# Side-chain swaps in a minibinder for a Massilia DUF4376 protein

The surface covered by this minibinder was mostly one helical stretch of its target, a DUF4376 domain-containing protein from unclassified Massilia. Small alanines and a glycine lined the middle, with a glutamate near one end and a tryptophan near the other. All structures here, and all gains, losses and ties, were computed rather than measured.

Target sequence, possibly a single domain: MQFYRLRDGTLPNVHEIRQQNPGIGIPDTPDDLSMYGYEPFLDSSAPAVGEGQSVVRRAPKRSAQGVWDWTWDIVERSEQEIEAEECAREEAKREVAKAARAARVAGIQVTTKAGNAYDGDEVSQGRMARAIVALQAAGVPSVRWVLADNSVISATVADLAEALALAGAAQAAMWVIQP

Starting binder: SILESVMLVSEWQNAVEEYHDSAESGDADEERLKELKKEAKELFSKIRKFFDNEQLKAFEKALKNL

This is the structural model for those sequences.
Amino acid sequence: MQFYRLRDGTLPNVHEIRQQNPGIGIPDTPDDLSMYGYEPFLDSSAPAVGEGQSVVRRAPKRSAQGVWDWTWDIVERSEQEIEAEECAREEAKREVAKAARAARVAGIQVTTKAGNAYDGDEVSQGRMARAIVALQAAGVPSVRWVLADNSVISATVADLAEALALAGAAQAAMWVIQP
Amino acid sequence: SILESVMLVSEWQNAVEEYHDSAESGDADEERLKELKKEAKELFSKIRKFFDNEQLKAFEKALKNL
């Protein structure tokens, strides 16, 4: 149970009032503390508001019976505030969908006709593309490569090119917008 | 050549990716989306000769998503 302290507008409970007035026998449910500068405070809940409205809590006001309660202003949210919230919500949905697709892409594995299973995530695709360019430029037929199962092979340009193409297709198949 | 297939798949992937980026953002018109879908299908017809039927399943799945 709270009270309004007339002297300073603070909102003490009965325990706090006892501390402020040592030597006075204040019961747990006091009827009248006005002689000590305290009046009842209701602490009512905020009123319900419609869509597009907010409530702002204002200073307490005294009734004719010496009972205090919050006052409330009902305000309209601006068109700019509503539009900004909608834009933020749509942007968050797009970010969730992008993160979900990225997670599926990270797990891509592809198998070539030679039976080699490659990691096909975006980093691995970049490594394959760079390896193909380097092997072609150097005239070297193959390079050591760690497969998805951590085995090591001598990967040819043809096998890497096949894996890269298949990984690209798998990634394109995972382009889905999800909530 | 196998390098030709890598080039074709790269072009195909760019078309598919642009389709989804445009459709997701909502700022592309229906004419552009139809053009991208047609381009992806045309590139696929050139790609299919480099791969067997099992390998083509990923390409076909990606086209179904357009």

The binder engaged the target through helices 1 and 3 and the loop residue F51. It had 66 residues, so all higher numbers belong to the target. Each candidate was built from and compared with the reference, the best design up to that point.

## W12F

W12, in helix 1, rested against the target's A169 and A172. Predicted binding improved greatly after W12F, and this candidate became the reference.

F12 kept only A172, but V9 reached G168 and N65 hydrogen-bonded to the backbone of W175, while D21 lost W175. The smaller ring may have let the binder settle closer to a surface of short side chains.

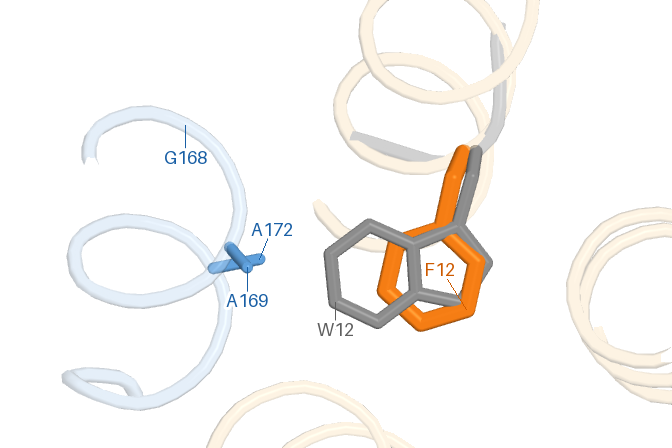
W12F near target G168, A169 and A172, with the old side chain gray, the new one orange and target residues blue. In every panel, a dashed line is a polar contact in that particular model; the description keeps to bonds found in a majority of the models.

## E17Y, E24D and N65A

In helix 1, E17 lay against W175, and E24 grazed R94 and W175. N65, in helix 3, bonded to the W175 backbone. Relative to the reference, these swaps seemed to strongly disfavor the modelled complex and were dropped.

Y17 touched A172 and W175, D24 met I177, and A65 only brushed V176. Alanine cannot make a side-chain hydrogen bond, which may have mattered, but the swaps were not separated here.

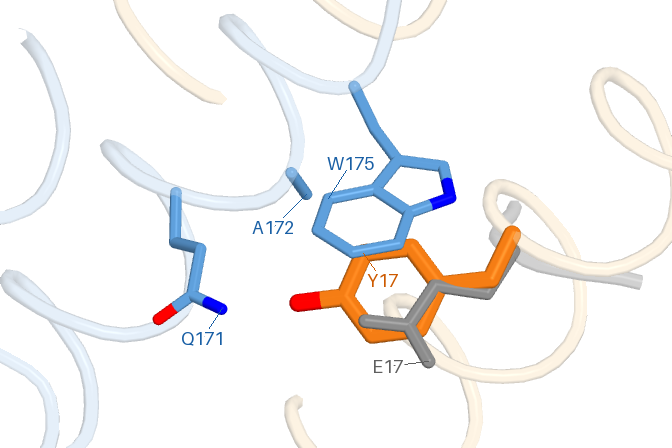
E17Y near target Q171, A172 and W175.

## E24D

E24 had only glancing contact with R94 and W175. With E24D alone, predicted affinity held, and the reference stayed.

D24 still grazed W175. The previous loss therefore probably involved E17Y, N65A or the combination.

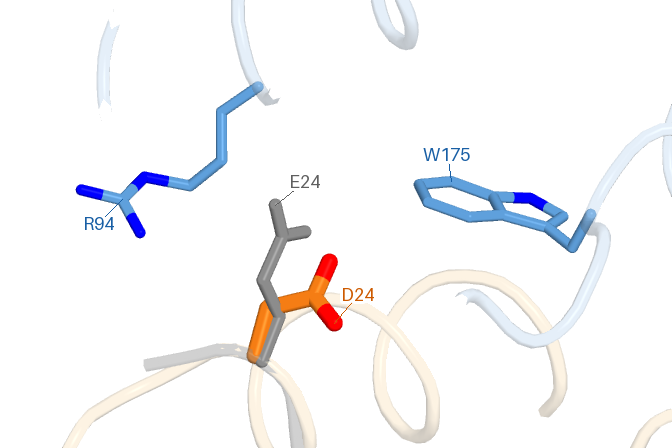
E24D near target R94 and W175.

## D29S, A58N and E60R

A58, in helix 3, touched A169. Neither D29, in a loop, nor E60, in helix 3, had a stable target contact. Our model estimated that these swaps boosted binding, and all three were carried forward.

N58 spanned A169, A170 and A173, while S29 and R60 stayed off the target. Wider coverage may have helped, as might the removal of two negative charges, but no swap could be credited alone.

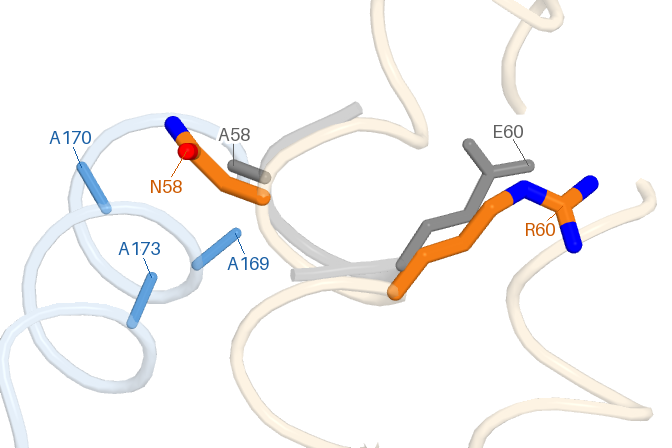
A58N and E60R, with target A169, A170 and A173.

## I2R, E17V and E24I

Along helix 1, I2 covered A158, A161 and E162, E17 touched W175, and E24 met R94. Predicted binding fell after these swaps, so they were discarded.

R2 formed a salt bridge with E162 but lost A161. V17 kept W175, and I24 shifted to I177. H20 and D21 gained hydrogen bonds to W175, while N65 lost its own and met V176. The new polar contacts perhaps failed to repay the loss of isoleucine's nonpolar fit, though the cause remained uncertain.

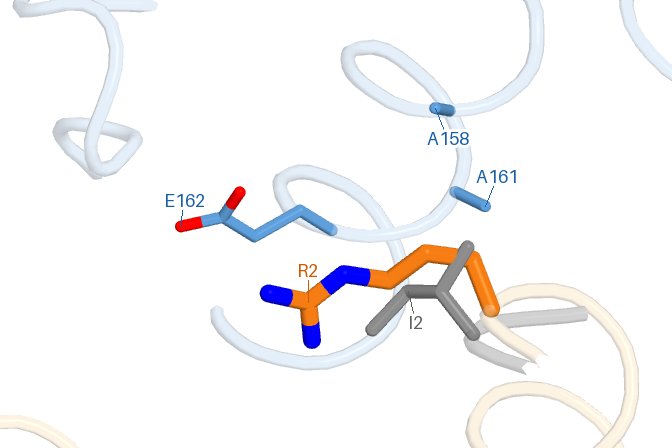
I2R near target A158, A161 and E162.

## M7P and K38Q

Neither M7, in helix 1, nor K38, in helix 2, made steady contact with the target. The pair seemed to favor the modelled complex, and this candidate became the reference.

Neither new residue engaged the target, but L3 gained A161 and Q13 hydrogen-bonded to Q125. Proline disrupts helical hydrogen bonding and may have reshaped the start of helix 1, so any benefit was probably indirect.

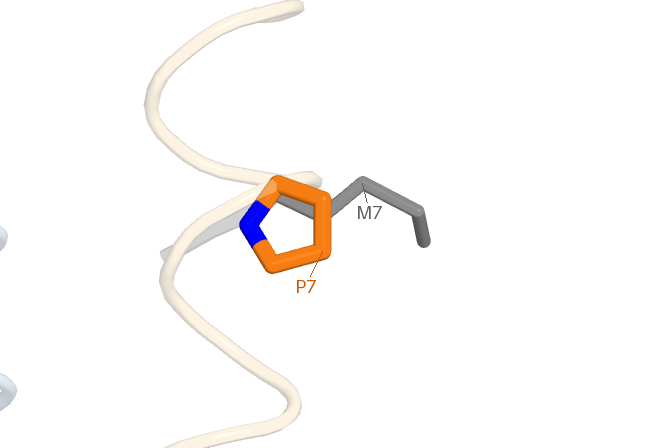
M7P, with no target residue close enough to be drawn.

## D21K and D52E

D21, in helix 1, brushed W175, and D52, in the loop before helix 3, brushed K113. With these swaps, predicted affinity dropped sharply, and they were not kept.

The candidate could not be placed reliably on the target, so contacts offered no explanation. Reversing the charge at position 21 was the more drastic chemical change, but it was not tested alone.

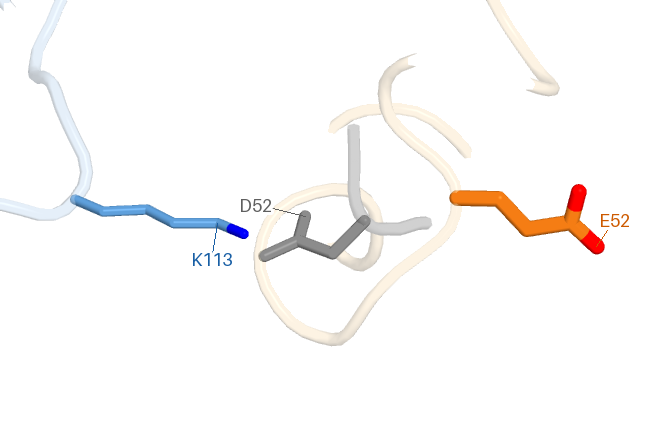
D52E near target K113, with the variant laid onto the earlier design's pose.

## F12M and D21E

F12 sat against A172, and D21 grazed W175. Our model estimated little change in binding, so the reference stood.

M12 had no steady contact and the Q13–Q125 bond disappeared, while E21 lay more fully against W175. These changes may have offset each other, or position 12 may simply have needed something smaller than tryptophan.

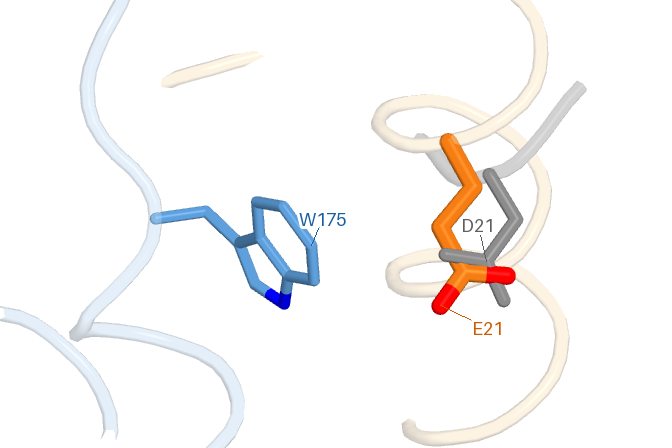
D21E beside target W175.

## Q38K, N58S and K61I

Q38 was away from the interface. In helix 3, N58 covered A169, A170 and A173, and K61 touched A173. Predicted binding was essentially unchanged, and the swaps were set aside.

K38 remained off the target, S58 kept only A169, I61 kept A173, and the Q13–Q125 bond was lost. The tie cast doubt on the importance of N58's wider reach, and hinted that M7P mattered more than K38Q.

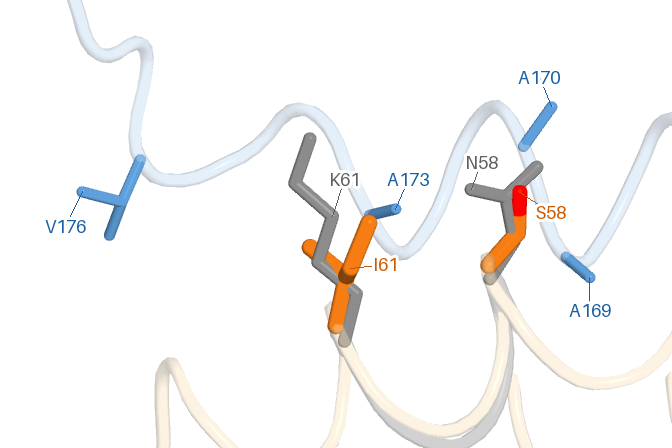
N58S and K61I near target A169, A170, A173 and V176.

## E24L

E24 skimmed R94 and W175 at the edge of the site. E24L seemed to leave the modelled complex about as favorable and was not adopted.

L24 only grazed W175. N65 gained a hydrogen bond to the A173 backbone, while Q13 lost its bond to Q125. Position 24 was probably too peripheral for a nonpolar side chain to help.

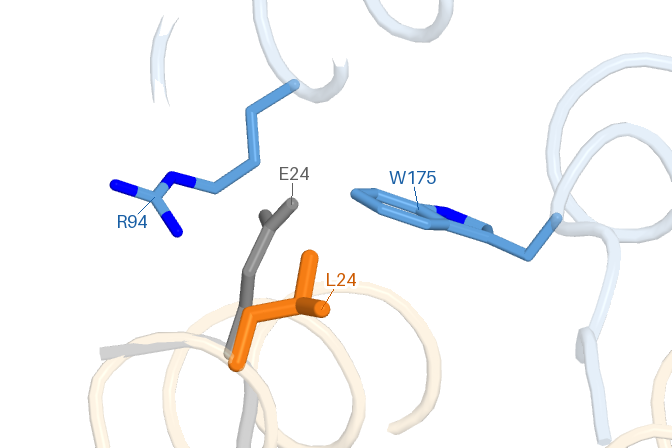
E24L near target R94 and W175.

## V16M

V16, in helix 1, rested on A172. After V16M, predicted affinity held, and valine stayed.

M16 touched A172 and W175 only lightly, while V6 gained L164 and N65 bonded to the A173 backbone. The longer, flexible side chain apparently fitted no better than compact valine.

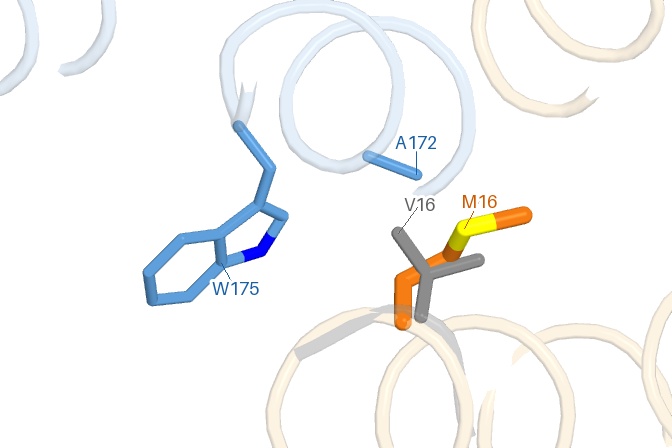
V16M near target A172 and W175.

## Q55S, K61L and N65R

In helix 3, Q55 touched K113 and L166 and hydrogen-bonded to E162. K61 met A173, and N65 now only brushed A173, W175 and V176. Our model estimated that these swaps did not appreciably change binding, so none was retained.

S55 merely grazed L166, and V9 lost G168. L61 kept A173, and R65 bonded to that residue's backbone. Either this compensated for the shorter serine, or Q55's contacts contributed little.

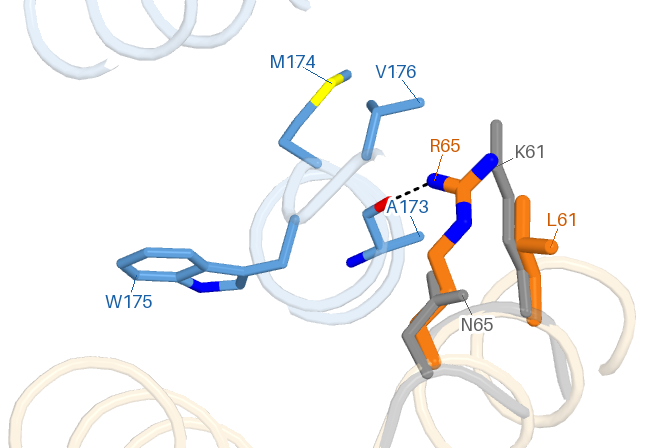
N65R and K61L near target A173, M174, W175 and V176.

## D21N and F51Y

D21 skimmed W175, and F51 lay across A165 and L166. Predicted binding stayed about level, and the reference remained.

N21 still skimmed W175, Y51 kept only A165, and V9 lost G168. Position 21 apparently did not require a negative charge, and the added hydroxyl at 51 brought no evident benefit.

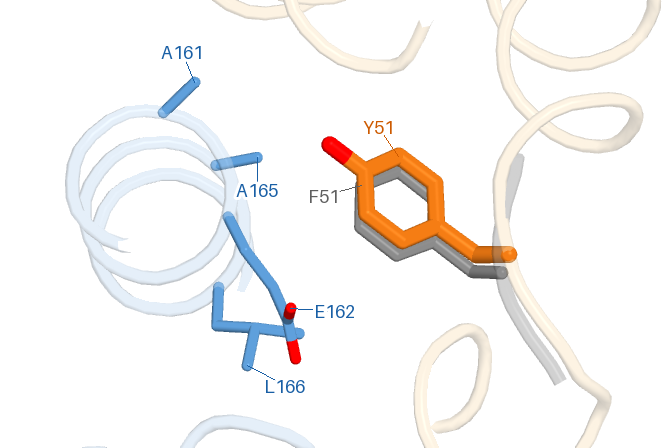
F51Y near target A161, E162, A165 and L166.

## N14A and D21E

N14, in helix 1, had no stable target contact, and D21 lightly touched W175. These swaps seemed to leave the modelled complex unaffected and were not carried forward.

A14 stayed off the target, and E21 again leaned on W175. This second tie suggested that the extra reach of glutamate added little.

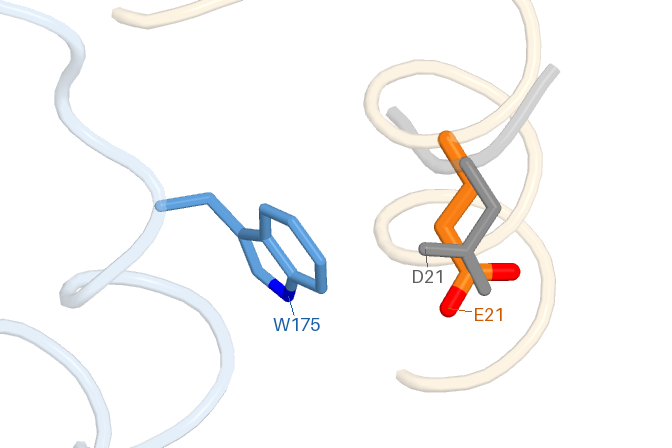
D21E next to target W175.

## E17F, H20V and K61L

In helix 1, E17 grazed W175 and H20 lay against it, while K61 touched A173 from helix 3. With these swaps, predicted affinity held, leaving the reference in place.

F17 met Q171 and W175, V20 met W175 and V176, and L61 kept A173. D21 gained a hydrogen bond to W175, and E24 a salt bridge to R101. These edge contacts may have been too exposed to repay the cost of displacing water.

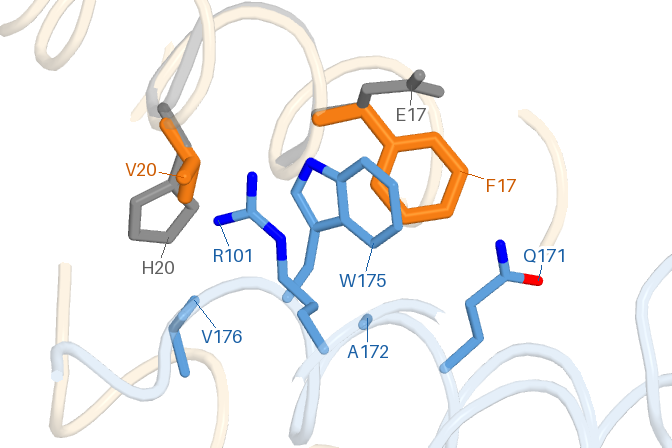
H20V and E17F near target R101, Q171, A172, W175 and V176.

## What the predictions favor

The best design carried M7P, W12F, D29S, K38Q, A58N and E60R. It ranked far above the start, with a confidently predicted interface.

Final binder: SILESVPLVSEFQNAVEEYHDSAESGDASEERLKELKQEAKELFSKIRKFFDNEQLKNFRKALKNL

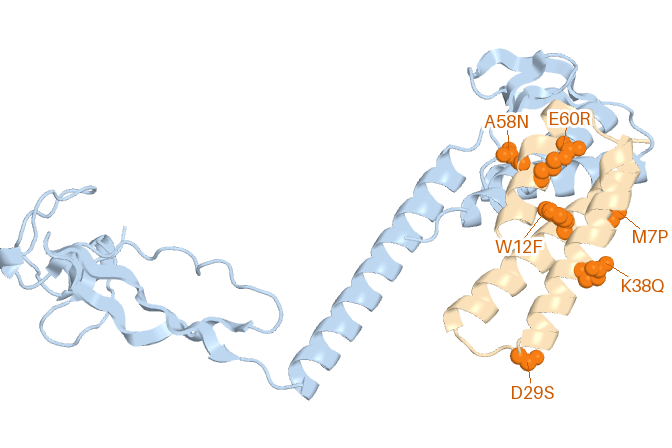
The final complex, with the target pale blue, the binder pale orange and side chains that differ from the start as orange spheres.

The predictions favored close nonpolar contact along the target's alanine-rich helix. Binder residues I2, L3, V6, V9, F12 and V16 followed it from V157 to A172, with F51, F59 and A62 alongside, though several were never varied. The clearest single lesson was phenylalanine over tryptophan at position 12. Proline at 7 and asparagine at 58 were favored only as parts of grouped swaps.

Around this core, Q13 bonded to Q125, Q55 bonded to E162, and H20 rested on W175, yet candidates lacking either bond or the histidine tied. Position 61 accepted lysine, isoleucine or leucine, probably because each offered a hydrocarbon surface to A173.

The predictions argued against three combinations: E17Y with E24D and N65A, I2R with E17V and E24I, and D21K with D52E. They favored a snug fit over the target's small residues, and gave no clear reward for extra contacts around W175.